User: Which surface of HilC, a type III secretion transcriptional regulator from Enterobacteriaceae, does this minibinder cover?

Target: MSSSLKANISDAKNNIEPERVLLKNMYITNITLIKLNKGGVVIKSSDNRTIECFGESLILLDKNQVLSFSFINVNEHLEFKIIDISHAAIKKILDALIFINGNLSIDSIDAKDEGPSDRMFCTPLRPGMNEAFDNLYQRLKETSMFERDCFSYCKDKTDISHQEFTLMFLLYPFSYYKEGFNILARAIKSSLREKTYNMIINEPSKAWCLDDVASKLYMSRSSFKRKLATEGTSFSKIYLDVRMSIAARLLRTGDYNISQIAEICGYNRPSYFIATFKKYKKYFQITPYN

Starting binder: MPEYYKAFIVRVEYSPDSPNPSVVIVFAESPEEALRIAIESFDGGVSLKIEKVEVYEVQDPESLKEALEKAAEGLSPQERRILRELAGEFL

In silico complex, binder last:
Amino acid sequence: MSSSLKANISDAKNNIEPERVLLKNMYITNITLIKLNKGGVVIKSSDNRTIECFGESLILLDKNQVLSFSFINVNEHLEFKIIDISHAAIKKILDALIFINGNLSIDSIDAKDEGPSDRMFCTPLRPGMNEAFDNLYQRLKETSMFERDCFSYCKDKTDISHQEFTLMFLLYPFSYYKEGFNILARAIKSSLREKTYNMIINEPSKAWCLDDVASKLYMSRSSFKRKLATEGTSFSKIYLDVRMSIAARLLRTGDYNISQIAEICGYNRPSYFIATFKKYKKYFQITPYN
Amino acid sequence: MPEYYKAFIVRVEYSPDSPNPSVVIVFAESPEEALRIAIESFDGGVSLKIEKVEVYEVQDPESLKEALEKAAEGLSPQERRILRELAGEFL
């Protein structure tokens, strides 16, 4: 009895709804949108803030935080889907969202406030949004990470796409609320991870070291390492991701042999590049957008 | 799966008088960290007697399938469905 006391207490609070399958310590890299069709979810941040969402809902999660999820069955069902939204996509649509809700957005100074509760927000799923979400979800699953993050392909998209209009439709209710708007407004700010990533990807053949990036950002080595650690990453992880992402793109074009790709990605020894890329490729298909 | 963390599935079996095992999907840098987080998920202020712990690192679709099969032992059909749904969306 005592060994199950917390489980029994939790069951009593939830009327015999056990919490035995959990998701913990997930780092949210990008703005994330969850469609919840059936059931519920309790989301807890590392600073012990929580939201609870039940029924047909859209949930907007800010980037660069660690979250834990407890999912709740209601009447035998739990049904949800998740989309990661890139920094670039948010930037393209935010001006339009502000224009649509202009009166609320004139207080952009308040949108910079660092209220911890403003990192997660839930709103009802409105008519038409279920189908719109599912269409976007399906198209994103058909698109590889390399295609979404390709230099030349990204440059070829000069117009707001059907996907971006769909995303605006899904996100506009959040811009109606101060909390939701604050999440969207923060999404256009570059994290230290994003600044580091962009710096390296612009010169992928350079032999980058941590000191190169830290000095360009006017940070000490220790400050730079510490802040990246609070963002759930390290310089080495970012550097590897950039080099391997570029390598995968070049390989997919078919225009380069392995030695040429290794050189472009800043490797002095093709054999080391090949070994590293093989390890990286095993995990390539798991997360959209970087 | 977050690009900067590894994914683990942790199965915890408590003393014989506990009703069922617990299964936690955990993102962490090491199996030791994953275990600590999983155990703390049960409001770590109460001392539960742990009988068995299994930690599975998820590296690819095959290791995921194996981990799910092993971790699901003793879960109800509904709990197995939740575990598979979570794994499908997050892993």
């Amino acid at each position: 009895m005592s060994s199950s006391l917390k489980a029994n207490i939790s069951d009593a609070k939830n009327n015999i709804e056990p919490e035995r399958v959990l998701l913990k310590n997930m780092y949210i890299t990008n703005i994330t949108l969850i469609k919840l069709n059936k059931g519920g979810v309790v989301i807890k941040s590392s600073d012990n803030r929580t939201i609870e969402c039940f029924g047909e809902s859209l949930i907007l999660l800010d980037k660069n935080q660690v979250l834990s999820f407890s999912f709740i069955n209601v009447n035998e069902h739990l049904e949800f889907k998740i989309i990661d939204i890139s920094h670039a996509a948010i930037k393209k649509i935010l001006d339009a969202l502000i224009f649509i809700n202009g009166n609320l957005s004139i207080d952009s100074i308040d949108a910079k406030d660092e209220g911890p509760s403003d990192r997660m927000f839930c709103t009802p799923l409105r008519p038409g949004m279920n189908e719109a979400f599912d269409n976007l979800y399906q198209r994103l699953k058909e698109t590889s990470m390399f295609e979404r993050d390709c230099f030349s392909y990204c440059k070829d998209k000069t117009d707001i796409s059907h996907q971006e209009f769909t995303l605006m439709f899904l996100l506009y209710p959040f811009s109606y609320y101060k909390e939701g708007f604050n999440i969207l407004a923060r999404a256009i700010k570059s994290s230290l991870r994003e600044k580091t990533y962009n710096m390296i990807i612009n010169e992928p053949s350079k032999a980058w070291c941590l000191d190169d990036v830290a000095s360009k950002l006017y940070m000490s080595r220790s400050s730079f390492k510490r802040k990246l650690a609070t963002e759930g990453t390290s310089f080495s992880k970012i550097y590897l991701d950039v080099r391997m992402s570029i390598a995968a793109r070049l390989l997919r074009t078919g225009d380069y042999n392995i030695s040429q790709i290794a050189e472009i990605c800043g490797y002095n020894r093709p054999s080391y590049f090949i070994a590293t890329f093989k390890k990286y490729k095993k995990y390539f298909q798991i997360t959209p957008y970087n | 799966m977050p690009e900067y963390y590894k994914a683990f599935i942790v199965r915890v079996e408590y003393s014989p008088d506990s009703p069922n095992p617990s299964v936690v999907i955990v993102f962490a840098e090491s199996p030791e960290e994953a275990l600590r987080i999983a155990i703390e998920s049960f409001d770590g202020g109460v001392s539960l007697k742990i009988e068995k712990v299994e930690v599975y690192e998820v590296q690819d679709p095959e290791s995921l399938k194996e981990a799910l099969e092993k971790a699901a032992e003793g879960l109800s059909p509904q709990e197995r469905r939740i575990l598979r749904e979570l794994a499908g969306e997050f892993l």

Reply: It covers a strand edge and a neighbouring hydrophobic patch. The binder's second strand pairs with target R20 to K24, while its third helix lies against target V21, L23, M26, F71 and F80. All structures here are modelled, so every effect on binding is a prediction, not a measurement.

User: Characterise the outcome of S41I/P61Q/F90L. Binder S41 touches target K24, P61 has no stable contact, and F90 rests against target L23, M26, F80 and I82.

Reply: Predicted binding is impaired, with no reliable placement, so the starting design stays. Leucine may underfill the hydrophobic patch, though the other substitutions could also be responsible.

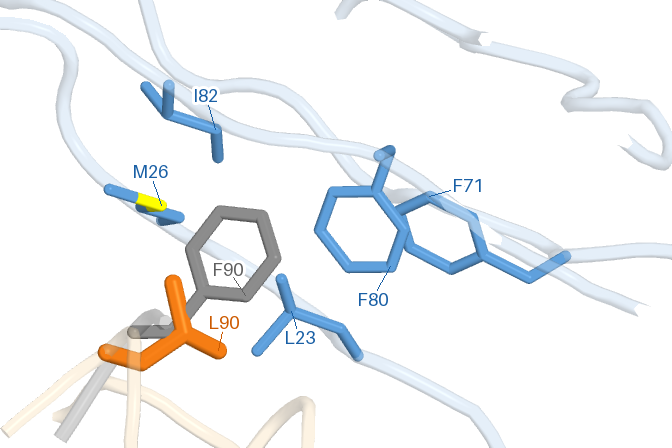
F90L is overlaid on the earlier pose near target L23, M26 and F80, with the old side chain gray, the new orange and target residues blue. In every panel, a dashed line is a polar contact in that particular model; the text counts only contacts that most of the models share.

User: Should we expect improvement from Q78R/I82L/E85R? In the third helix, Q78 touches target N73, I82 meets target V21, N73 and L78, and E85 grazes target L78 and F80.

Reply: Yes, a large improvement is expected, making this the running best. In a shifted pose, R78 forms a salt bridge with target E19 and a hydrogen bond with target N73. L82 reaches target F80, whose backbone bonds with R85, and binder I37, A38 and E40 gain backbone hydrogen bonds to target K24. The added polar pairing plausibly helps, but no substitution earns individual credit.

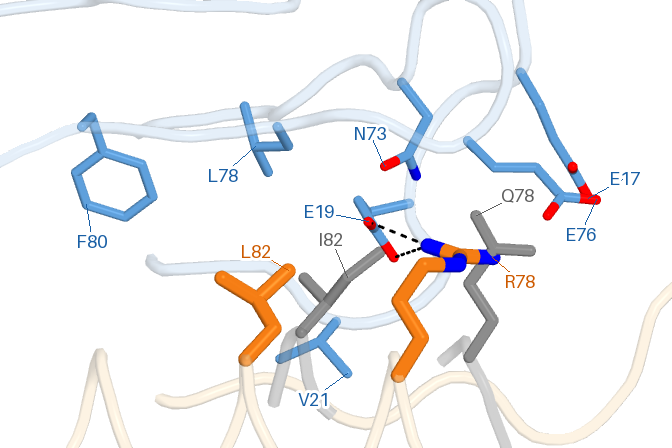
I82L and Q78R appear beside target E19, N73 and F80.

User: Y4L/F27H/L91M would impair recognition. True? Y4 touches target Y283, F27 lies along target L23 to M26, and L91 lacks a steady partner.

Reply: True, predicted recognition is severely impaired. No dependable complex emerges. Histidine may be too polar beside target L23 and M26, though its effect is not isolated.

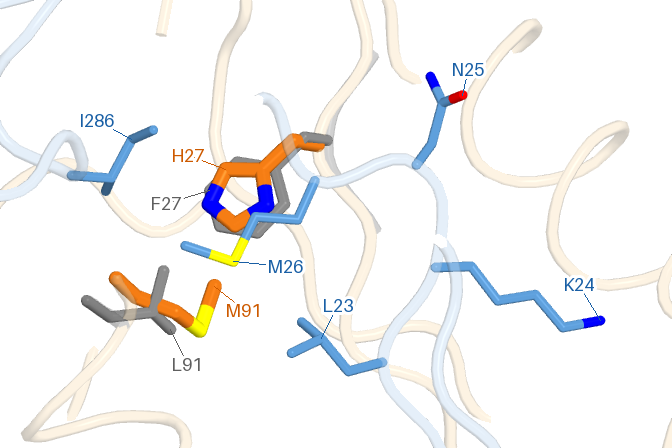
F27H and L91M are overlaid on the earlier pose, with target L23, M26 and I286.

User: What is the outcome of Q59M/L86Y/E89Q? Q59 and E89 hydrogen-bond to target Q285 and Y137 respectively, while L86 nestles against target F71 and F80.

Reply: Much weaker binding is predicted. The pose changes: Y86 meets target L251 and F284, Q89 meets target I258, and M59 has no lasting contact. Tyrosine's bulk and hydroxyl may fit poorly where leucine sits.

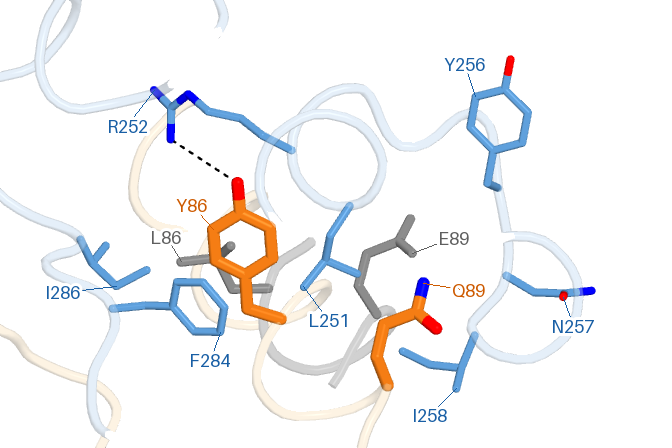
L86Y and E89Q appear near target L251, I258 and F284, with the old binder overlaid on the new pose.

User: Would Y4W/V23F/Q59E improve the binder? Y4 and Q59 contact target Y283 and Q285, and V23 pairs its backbone with target R20 and L22.

Reply: No, expect a steep decline, without a trustworthy pose. A bulky ring replacing the strand-favouring valine might disturb the pairing.

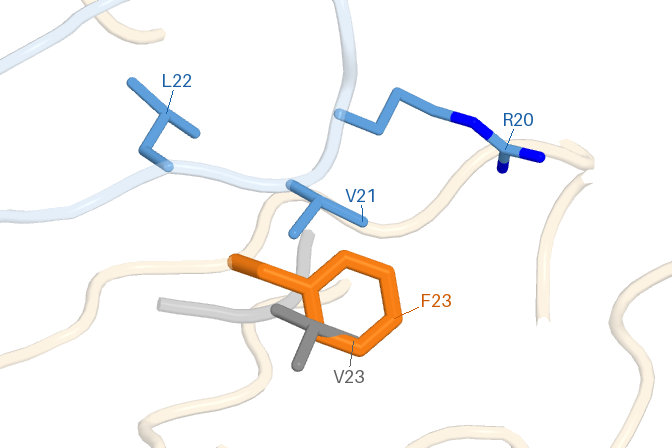
V23F is overlaid on the earlier pose beside target R20, V21 and L22.

User: A38Y/R85I would impair recognition. True? The A38 backbone bonds to target K24, and R85 bonds to the backbone of target F80.

Reply: True, weaker recognition is predicted. I85 still touches target F80 but loses the hydrogen bond. The pose shifts, and binder positions 37, 38 and 40 all lose their bonds to target K24. Either loss could matter.

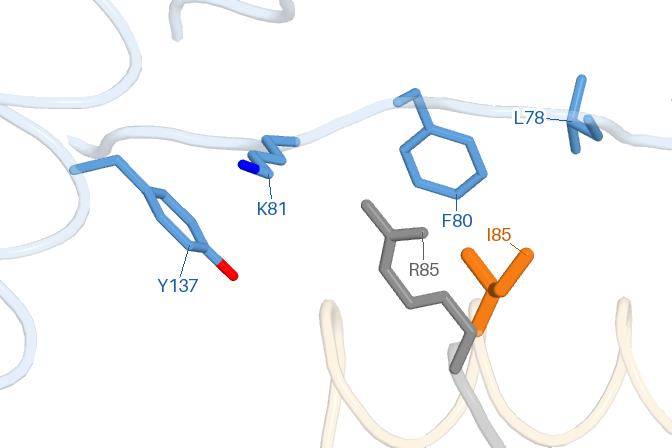
R85I appears with target L78, F80 and K81.

User: Characterise Y5E/F27E/E79A. Y5 touches target N25, F27 lies along target L23 to M26, and E79 forms a salt bridge with target R20 while sitting near target E19.

Reply: Computed binding is far worse, with no credible placement. Charge beside hydrophobic side chains at the strand pairing may be costly, although all three substitutions could contribute.

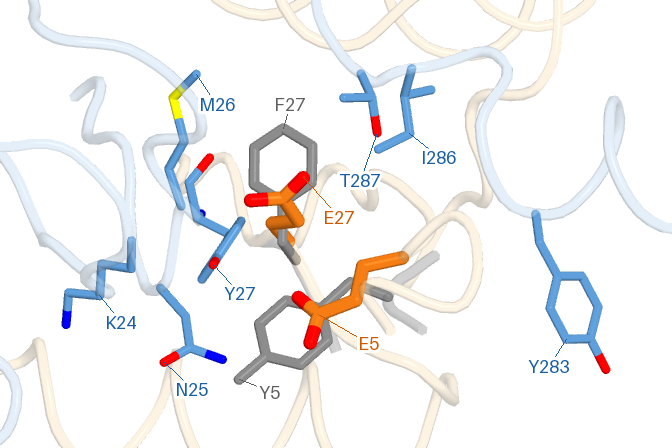
F27E and Y5E are overlaid on the earlier pose near target N25, M26 and Y283.

User: Should V23D/Q59V help? V23 pairs with target R20 and L22, and Q59 bonds to target Q285.

Reply: No, expect a large decline and no settled pose. Aspartate is a poor strand former, so it may undermine the backbone pairing.

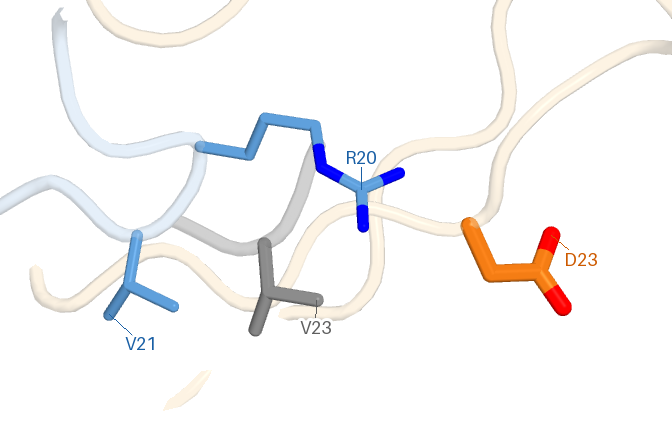
V23D is overlaid on the earlier pose beside target R20 and V21.

User: V23F/F42I would impair recognition. True? V23 pairs with the target strand, while binder F42 reaches from a loop to target K24, V42, K44 and S68 to S70.

Reply: True, predicted recognition falls sharply, and the binder cannot be placed reliably. Suspicion again falls on losing V23, though isoleucine may also cover less surface than the F42 ring.

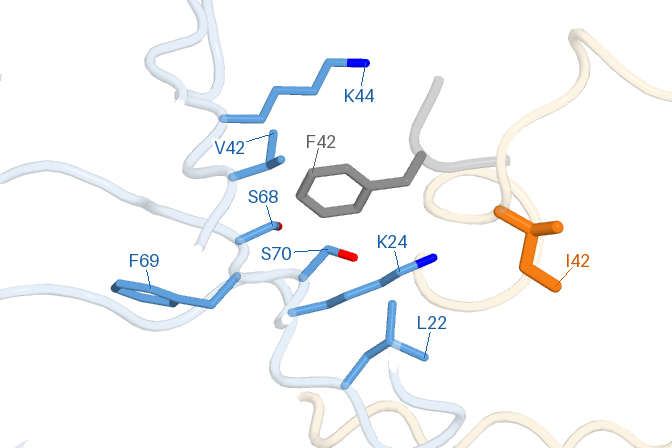
F42I is overlaid on the earlier pose near target V42, K44 and F69.

User: How does N20K/F27A fare? N20 makes a backbone hydrogen bond to target R20. F27 touches target L23, N25 and M26, with backbone bonds to target K24 and N25.

Reply: Predicted binding improves, and this mutant becomes the running best. K20 leans on target R20, while A27 keeps both backbone bonds and still touches target M26. The pose shifts, bringing binder I25, L86 and F90 against target M26, L23 and F69 respectively, although E79 loses its salt bridge. A small nonpolar residue at 27 may allow closer seating where histidine and glutamate do not, but K20 could share the credit.

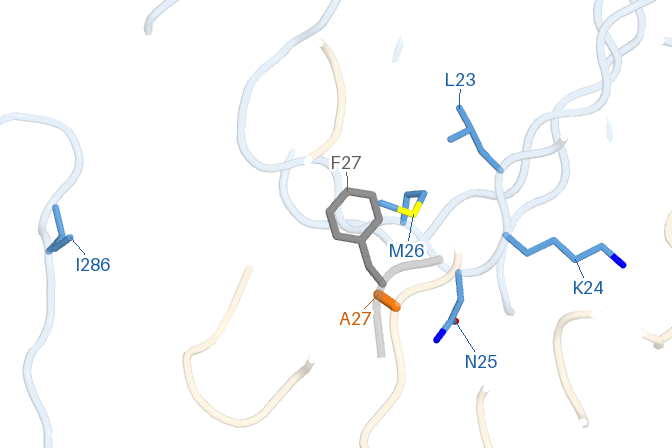
F27A appears beside target L23, K24, N25 and M26.

User: Should we expect a gain from S22R/I37S/F90I? S22 brushes target R20 and L22, I37 contacts target K24 and N25, and F90 now sits among target L23, M26, I28, F69 and I82.

Reply: No, expect a major decline, with no convincing complex. Shrinking two hydrophobic contact residues probably removes useful packing, and R22 might repel target R20.

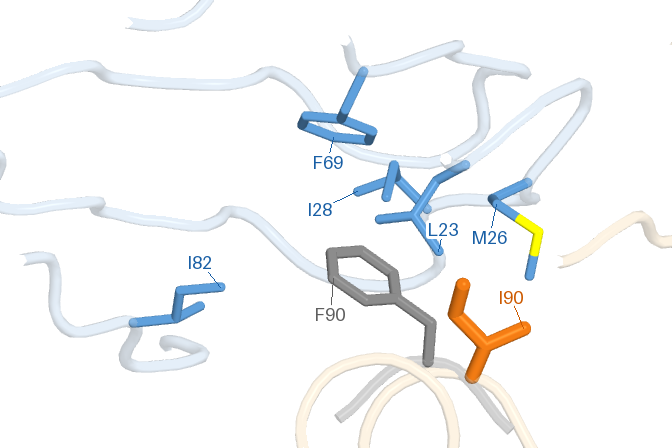
F90I is overlaid on the earlier pose among target L23, I28 and F69.

User: F42I/R85Y/F90V would impair recognition. True? F42 covers the area around target V42 and K44, R85 bonds to target F80, and F90 occupies the patch around target I28.

Reply: True, modelled recognition is far poorer. In a shifted pose, I42 loses steady contact, Y85 touches target F80 without the hydrogen bond, and V90 reaches only target L23 and M26. The smaller branched residues seem unable to replace the rings.

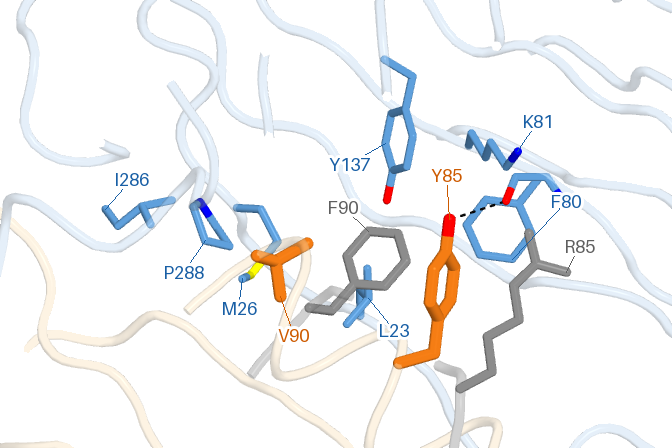
F90V and R85Y appear with target L23, M26 and F80.

User: Characterise I25W/F90W. I25 pairs with target L22 and K24 and touches target L23 and M26, both of which F90 also contacts.

Reply: Predicted binding is greatly impaired. The pose shifts and both tryptophans lose target M26, while their other contacts survive. Excess bulk is plausible, but the contacts alone hardly explain so large a drop.

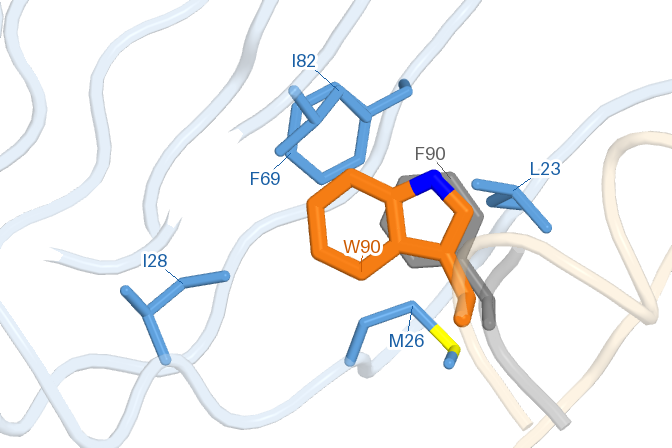
F90W appears among target L23, M26 and F69, with the old binder overlaid on the new pose.

User: Would P21F/R84K/L86V bring improvement? P21 skims target R20, R84 has no regular partner, and L86 touches target L23, F71 and F80.

Reply: No, expect a severe decline, with the pose left uncertain. Valine may be too short for that patch and favours helices less, while losing proline could reshape the loop.

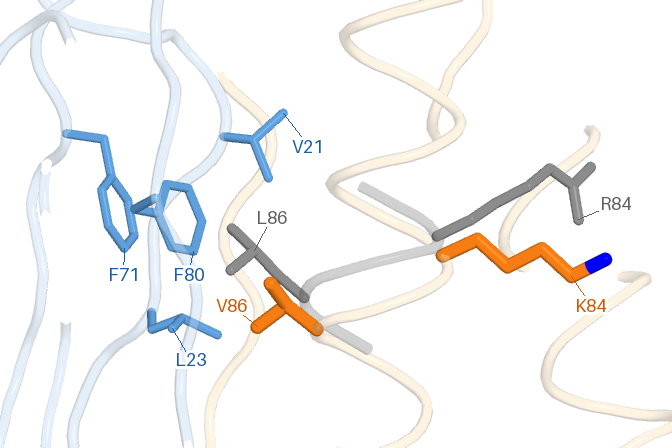
L86V and R84K are overlaid on the earlier pose near target L23, F71 and F80.

User: Which design is best overall?

Reply: The one carrying Q78R/I82L/E85R and N20K/F27A. It has a confidently modelled interface and is predicted to bind far better than the start.

Final binder: MPEYYKAFIVRVEYSPDSPKPSVVIVAAESPEEALRIAIESFDGGVSLKIEKVEVYEVQDPESLKEALEKAAEGLSPRERRLLRRLAGEFL

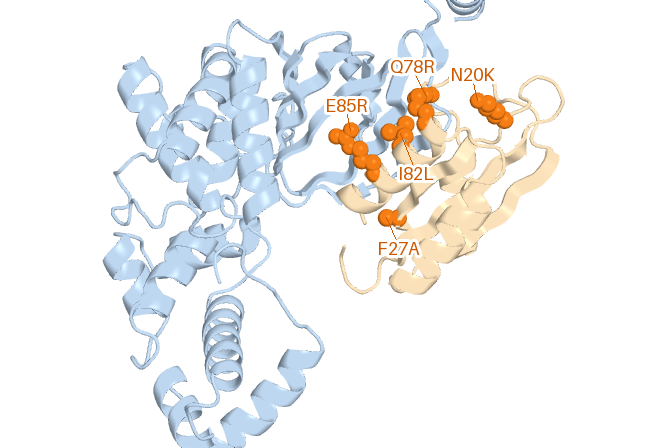
The final complex shows the target in pale blue and the binder in pale orange, with substituted side chains as orange spheres.

User: What does this target want from a binder?

Reply: The predictions favour backbone pairing with target R20 to K24 through binder V23, I25 and a small, nonpolar A27. They favour leucine at binder 82 and 86 and phenylalanine at 90 over the hydrophobic patch, plus F42 beside target V42 and K44. Around these, binder R78 pairs with target E19, R85 bonds to the backbone of target F80, and the binder backbone near A38 holds target K24.

They disfavour bulk or charge at binder 23, polar residues at 27, tryptophans at 25 and 90, and size changes at 42, 86 and 90. Since every mutant combines substitutions, these preferences for individual positions remain inferences.